# Editing a nanobody against cyanophage Pam3 gp18

The target is the cyanophage baseplate Pam3 plug gp18 domain-containing protein.

Target sequence: MNLQEIPLTPNNQHFSITLAGQLLNMRIIWRDAAGWVMDLMNSADEVLISGAPLVPGVDLLAQYKHLGIKGALVVAVENTAEQYPSKTNLGLASHLYFIPESP

Starting nanobody, numbered sequentially along the chain: EVQLVESGGGLVQPGGSLRLSCTTSTSSFIILFMGWYRQAPGKQRELVASISEDGNTRYADSMKGRFTISRDNARNTVFLEMNNLTTEDTAVYYCNAIAISSSRRVHAYWGQGTQVTVSS

All structures and binding effects here are computed rather than measured, and they may be mistaken.

## 1. What does p.Phe33Val do in the nanobody's CDR1?

Predicted binding is reduced, so the starting design remains the baseline. Phe33 rests against target Glu78, His95 and Tyr97, whereas the valine variant has no reliably modelled binding position. Valine is also hydrophobic, but it may be too short to fill this site.

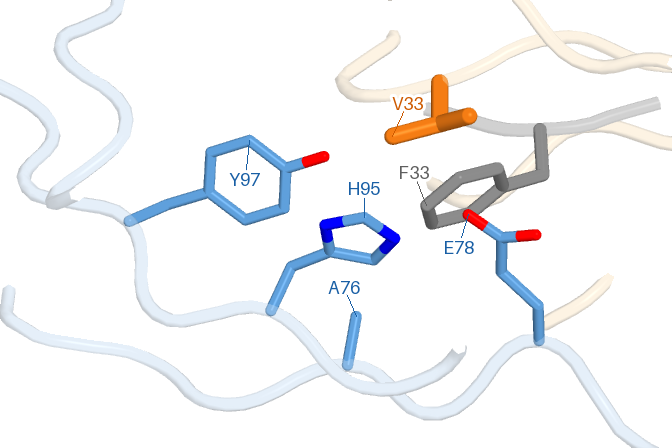
The p.Phe33Val edit, with the old side chain in gray, the new one in orange, and target Ala76, Glu78, His95 and Tyr97 in blue. In every panel, a dashed line is a polar contact in that particular model; the text goes by what most predictions agree on, which may be fewer bonds.

## 2. How does p.Val106Thr fare in CDR3?

The calculation disfavors it. Val106 makes a backbone-to-backbone hydrogen bond with target Gly57 and lies against Gly57 and Val74. With threonine, the nanobody's placement becomes uncertain. The two side chains have nearly the same shape, so the likely cost is a polar hydroxyl in a nonpolar contact.

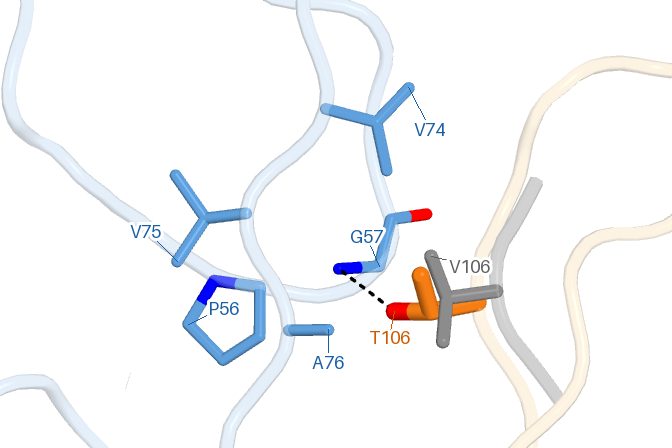
The p.Val106Thr edit beside target Pro56, Gly57, Val74, Val75 and Ala76.

## 3. What happens with p.Phe33Met?

Predicted affinity decreases. The ring that meets target Glu78, His95 and Tyr97 is gone, and no dependable complex emerges. Methionine is long and nonpolar but flexible, which suggests that this site needs a particular shape as well as hydrophobicity.

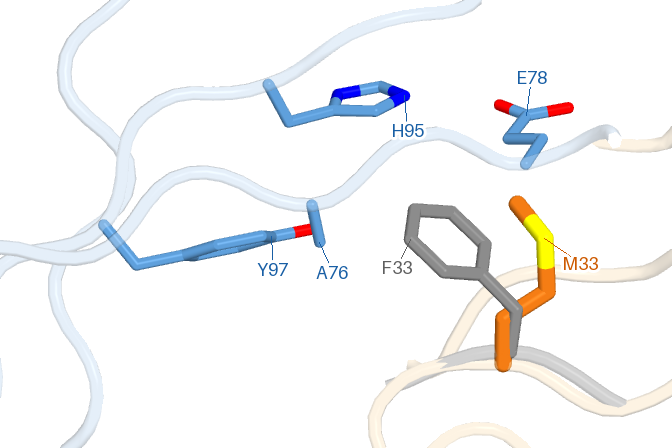
The p.Phe33Met variant laid onto the baseline pose, with target Ala76, Glu78, His95 and Tyr97.

## 4. What comes of pairing p.Glu53Ile with p.Asp54Thr in CDR2?

Predicted binding is improved, and both edits enter the baseline. Glu53 only grazes target Leu3, while Ile53 settles against target Met1. Asp54 holds a negative charge near target Glu5, which the neutral Thr54 lightly brushes.

Elsewhere, nanobody Phe33 gains contact with target Ala76, and nanobody Tyr37 and Asn96 with target Asn79, while some contacts with target Val74, Glu78 and Thr80 lapse. Less charge repulsion and better nonpolar contact could both help, but the round cannot separate the edits.

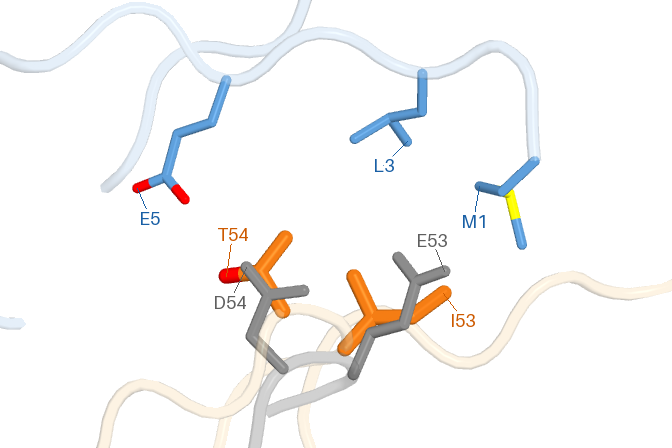
The p.Glu53Ile and p.Asp54Thr edits near target Met1, Leu3 and Glu5.

## 5. How do p.Ile98Val and p.Ala108Phe perform in CDR3?

The pair is inferior by the score and is dropped. In the baseline, Ile98 lies along target Glu78, Asn79 and Thr80, and Ala108 also meets Thr80. The variant cannot be placed with confidence. Shortening one side chain may leave a gap, or enlarging the other may crowd the target loop.

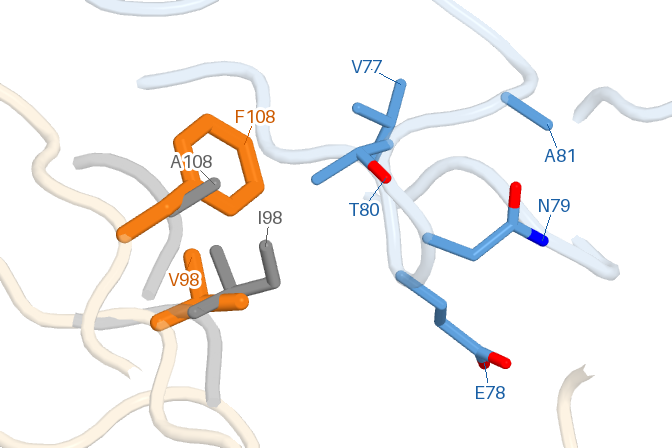
The p.Ile98Val and p.Ala108Phe edits along target Val77 to Ala81.

## 6. What follows from p.Leu32Asp with p.Val106Phe?

Predicted affinity decreases sharply. Leu32 in CDR1 leans on target Tyr97, while Val106 bonds to the backbone of target Gly57 and touches target Ala81. No trustworthy arrangement is found for the variant. Burying a charge against an aromatic ring could be costly, as could forcing a bulky ring in beside a backbone hydrogen bond.

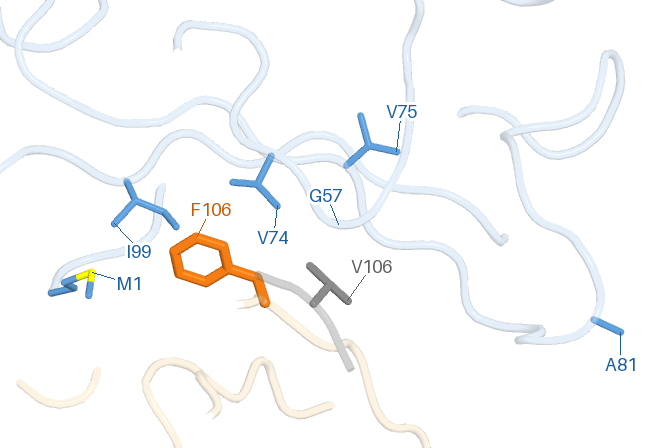
The p.Val106Phe edit among target Met1, Gly57, Val74, Val75, Ala81 and Ile99.

## 7. What is the effect of p.Ser50Thr in CDR2?

Predicted binding is essentially unchanged, and the baseline keeps serine. Both residues hydrogen-bond to target Glu78. Threonine also presses against that glutamate, and nanobody Arg58 gains a bond to the backbone of target Leu92. The extra methyl group seems to be tolerated without adding much.

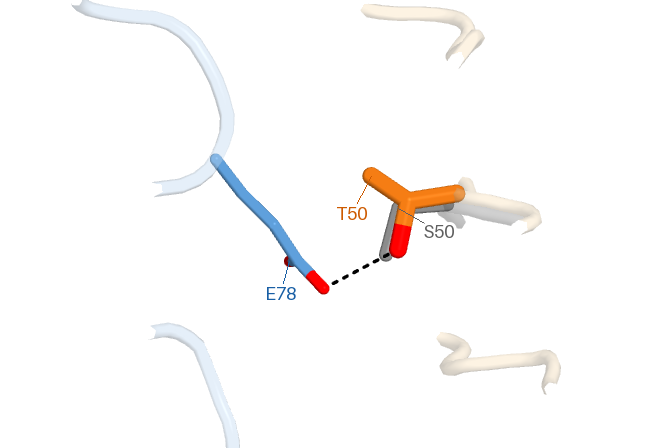
The p.Ser50Thr edit next to target Glu78.

## 8. How does p.Arg105Phe fare in CDR3?

It is disfavored by the calculation. Arg105 only skims target Gly57 and Val58, yet with phenylalanine the model finds no convincing binding position. Such light contacts do not explain the loss.

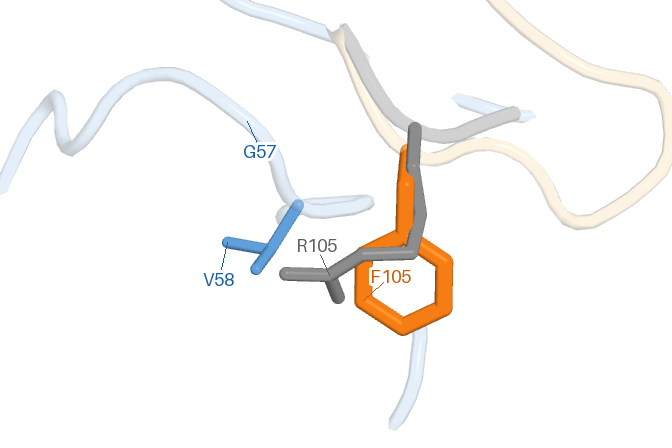
The p.Arg105Phe edit near target Gly57 and Val58.

## 9. What about p.Arg105Met?

Predicted binding is reduced, and Arg105 stays. Methionine keeps much of arginine's length and flexibility, but the faint contact with target Gly57 and Val58 again gives way to an uncertain complex. Both replacements are neutral and hydrophobic, so charge or polarity may matter here.

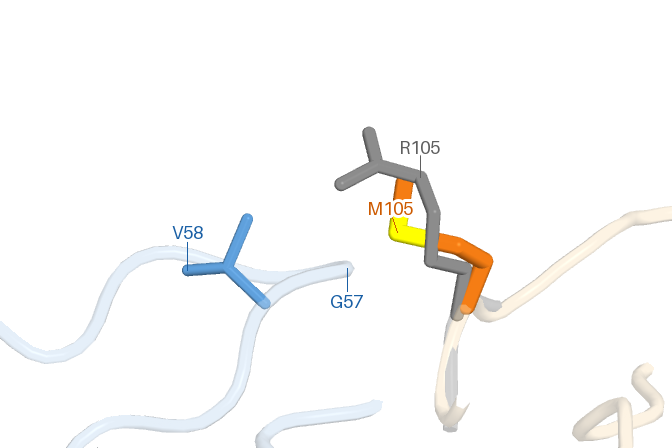
The p.Arg105Met edit near target Gly57 and Val58.

## 10. What does p.Phe33Ile do?

Predicted affinity increases greatly, and Ile33 joins the baseline. It keeps phenylalanine's contacts with target Ala76, Glu78 and His95 and gives up Tyr97. Nanobody Tyr37 gains a hydrogen bond to the backbone of target Asn79, nanobody Ser52 gains one to target Glu5, and nanobody Ser50 nestles against Glu78. Contacts from nanobody Ile53 to target Met1 and nanobody Asn96 to Asn79 are lost.

Isoleucine is longer than valine, less flexible than methionine and smaller than phenylalanine. It may fill the site while letting its neighbors approach the target.

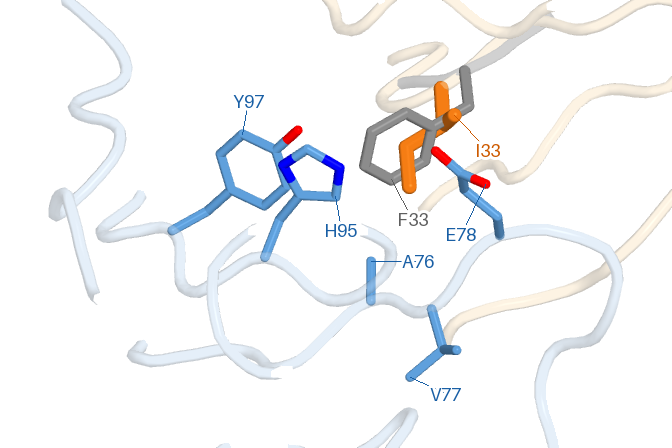
The p.Phe33Ile edit with target Ala76, Val77, Glu78, His95 and Tyr97.

## 11. How does p.Leu32Ile compare with the baseline?

It is inferior by the score, so leucine stays. Either residue touches target Tyr97, but the variant loses the contacts of nanobody Ile33, Ser50 and Ser52 that pack against target Ala76, pack against Glu78 and bond to Glu5, respectively. Branching closer to the backbone may nudge the surrounding interface out of place.

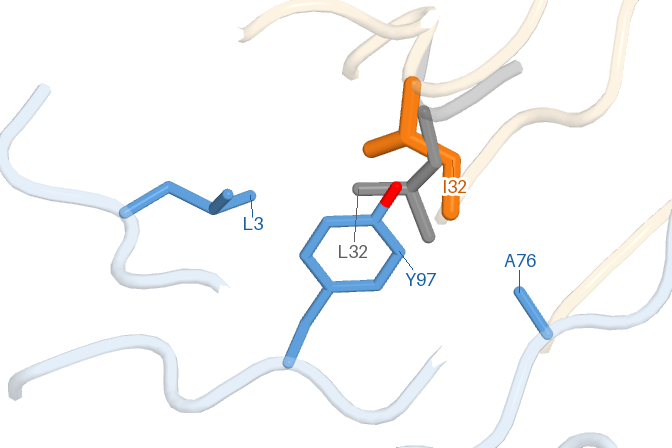
The p.Leu32Ile edit beside target Leu3, Ala76 and Tyr97.

## 12. What happens with p.Arg58Gln in CDR2?

Predicted binding is greatly reduced. Arg58 forms a salt bridge with target Glu78 and stretches across Glu78, Leu92 and Ala93. Glutamine touches only Leu92 and hydrogen-bonds to its backbone. That neutral bond apparently cannot replace the charge pairing and broader contact of arginine.

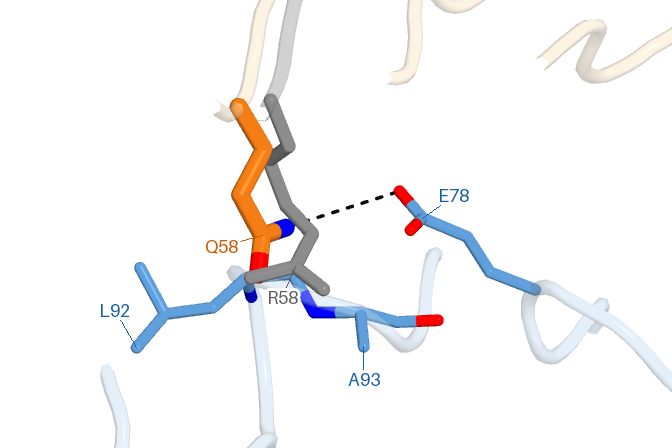
The p.Arg58Gln edit with target Glu78, Leu92 and Ala93.

## 13. What is the result of p.Asn56Lys in CDR2?

The calculation favors it, and Lys56 is carried forward. Asn56 hydrogen-bonds to target Glu5, whereas lysine reaches the backbone of target Gly91. Some packing is lost, between nanobody Ser50 and target Glu78 and between nanobody Ile98 and target Asn79 and Thr80. The new bond, perhaps helped by a positive charge near an acidic surface, may outweigh those losses.

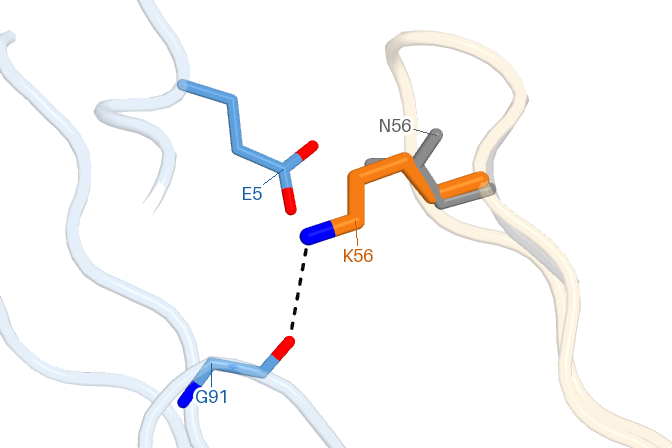
The p.Asn56Lys edit with target Glu5 and Gly91.

## 14. How do p.Ser52Thr and p.Arg104Lys fare together?

Predicted binding is about the same, and neither is kept. Thr52 in CDR2 preserves the hydrogen bond to target Glu5 and adds contact with target His95. Lys104 in CDR3 rests on target Ala72, as arginine does. Each edit conserves the original chemistry, which probably explains the even result.

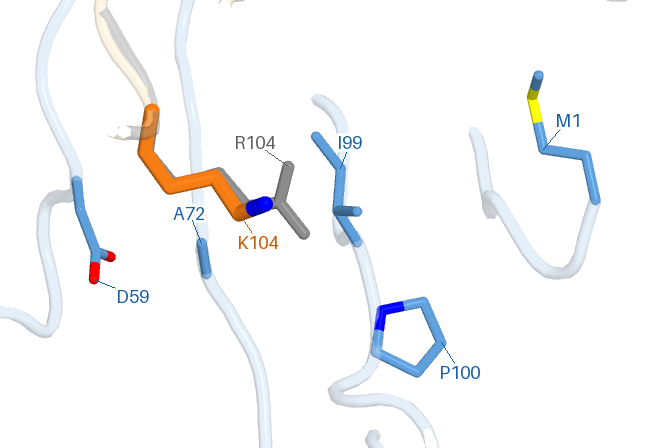
The p.Arg104Lys edit among target Met1, Asp59, Ala72, Ile99 and Pro100.

## 15. What does p.Ser50Asp do?

The calculation strongly disfavors it. Ser50 hydrogen-bonds to target Glu78, and the aspartate variant yields no reliable complex. Serine and threonine can both donate a hydrogen bond to a carboxylate. Charged aspartate cannot, and it would probably repel the glutamate.

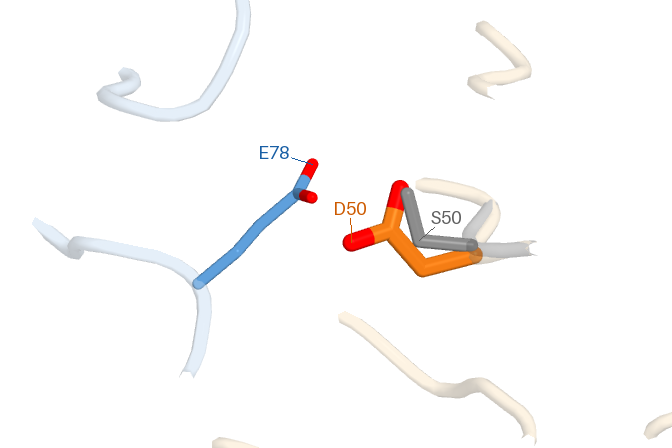
The p.Ser50Asp variant laid onto the baseline pose, beside target Glu78.

## 16. What comes of p.Ile30Met with p.Ile33Asn in CDR1?

Predicted affinity decreases. Met30 touches target Met1, as Ile30 does. Asn33 hydrogen-bonds to target His95 and Tyr97 but loses isoleucine's contacts with target Ala76 and Glu78. Nanobody Arg58 also stops packing against Glu78, although new contacts form at target Asn79 and Thr80. Polar bonds may be a poor trade for nonpolar fit at position 33, but the edit at 30 could contribute too.

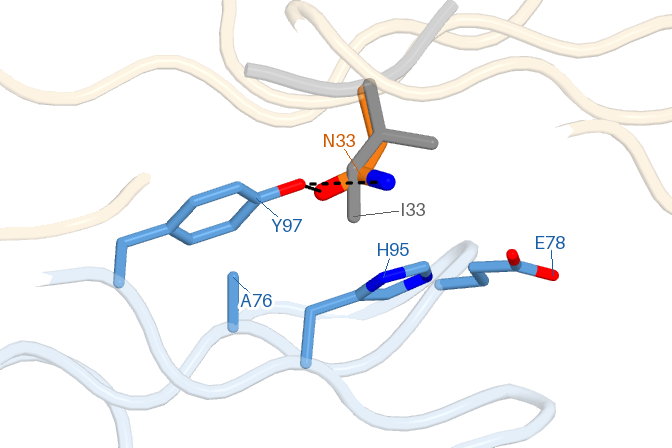
The p.Ile33Asn edit with target Ala76, Glu78, His95 and Tyr97.

## 17. How do p.Ile98Gln and p.Ser103Asp perform in CDR3?

They are far inferior by the score. Ile98 just brushes target Ala76 and Val77, while Gln98 bonds to the Val77 backbone. Position 103 makes no lasting target contact before or after. Nanobody Ser50 and Val106 gain packing against target Glu78 and Val74, respectively, and nanobody Arg58 loses its packing against Glu78. These shifts do not clearly account for so large a drop, and neither edit can be singled out.

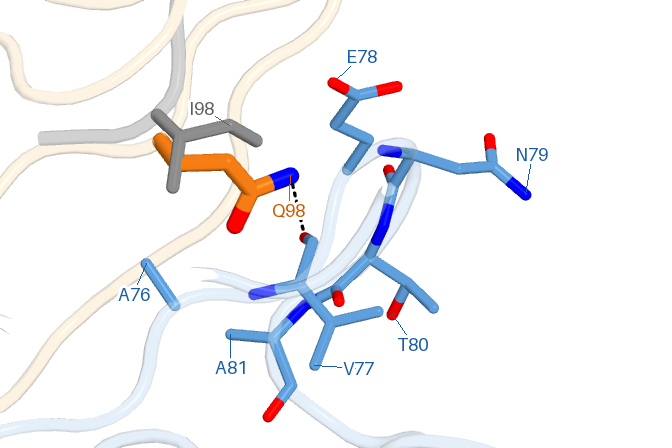
The p.Ile98Gln edit along target Ala76 to Ala81.

## 18. What is the effect of p.Ser52Asp?

Predicted binding is reduced. Serine's hydrogen bond to target Glu5 is replaced by two negative charges close together. Asp52 does bond to target His95 and Tyr97, and nanobody Lys56 forms a salt bridge with Glu5, but nanobody Ile53 loses contact with Tyr97. Repulsion and the cost of burying a carboxylate may exceed the gains.

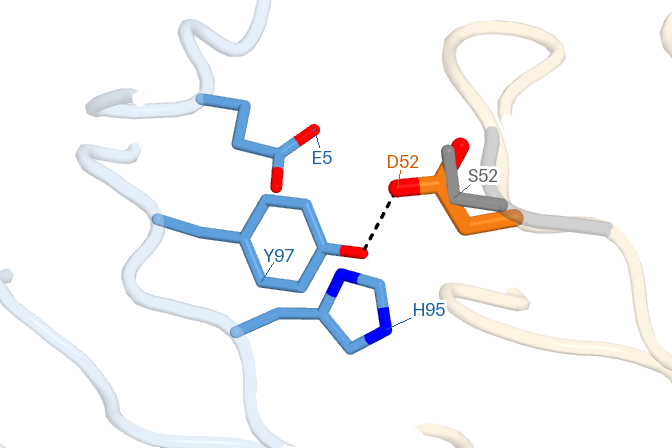
The p.Ser52Asp edit with target Glu5, His95 and Tyr97.

## 19. What happens with p.Ile30Val and p.Thr54Ile?

Predicted affinity decreases steeply, and the baseline stands. Val30 still meets target Met1. Ile54 still touches target Glu5 but lacks the hydroxyl with which Thr54 bonds to it in this baseline. Nanobody Ile33, Ile53 and Arg58 lose packing against target Ala76, Tyr97 and Glu78, respectively. The missing hydrogen bond is a plausible cause, though the shorter residue at 30 may share the blame.

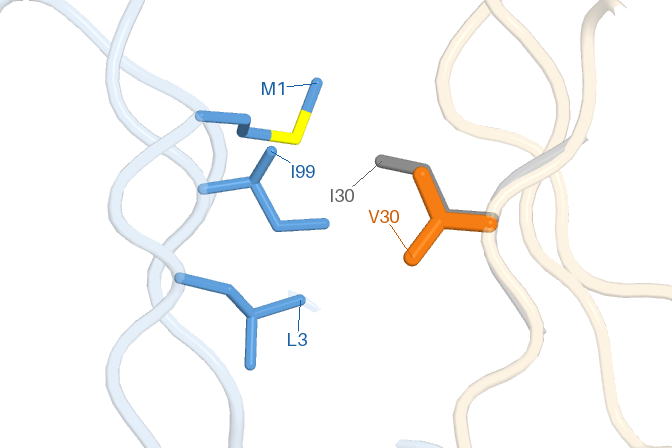
The p.Ile30Val edit near target Met1, Leu3 and Ile99.

## Which design comes out best?

The baseline from round 13 is the best, and it is far superior to the start by the score. It carries p.Phe33Ile, p.Glu53Ile, p.Asp54Thr and p.Asn56Lys, and its interface is modelled with confidence.

Final nanobody: EVQLVESGGGLVQPGGSLRLSCTTSTSSFIILIMGWYRQAPGKQRELVASISITGKTRYADSMKGRFTISRDNARNTVFLEMNNLTTEDTAVYYCNAIAISSSRRVHAYWGQGTQVTVSS

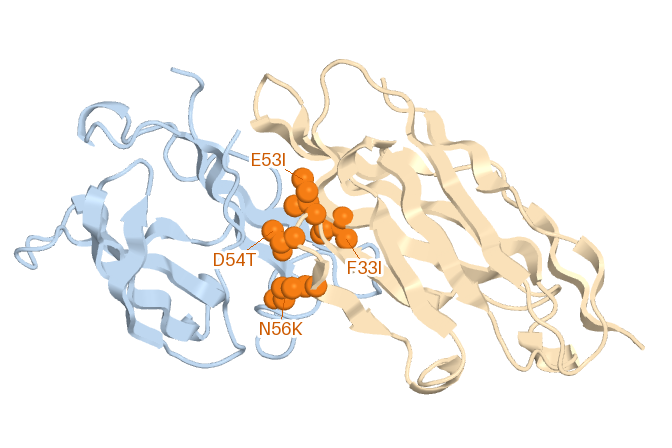
The whole final complex, with the target in pale blue, the nanobody in pale orange and the side chains that differ from the start as orange spheres.

## What does this target want from a binder?

The predictions favor hydrogen-bond donors and positive charge in CDR2, facing two target glutamates. Target Glu78 pairs with nanobody Arg58 and with serine or threonine at 50. Target Glu5 accepts bonds from small hydroxyl side chains at nanobody positions 52 and 54, while lysine at 56 reaches the backbone of target Gly91.

Alongside these, they favor nonpolar side chains of the right shape: isoleucine at 33 against target Ala76, Glu78 and His95, leucine at 32 against target Tyr97, and isoleucine at 53 against target Leu3 and Tyr97. Nanobody Ile30 covers target Met1, and nanobody Val106 sits on target Gly57. Nanobody Ile100 meets target Val74 and Ile99, and framework Tyr37 and Trp110 meet target Asn79, though no round tests these three nanobody residues.

The calculations argue against acidic residues near target Glu5 or Glu78, neutral replacements for nanobody Arg58 or Arg105, and threonine at 106. They also warn against treating hydrophobic residues at 32 and 33 as interchangeable, or accepting an extra hydrogen bond at the expense of close fit and complementary charge.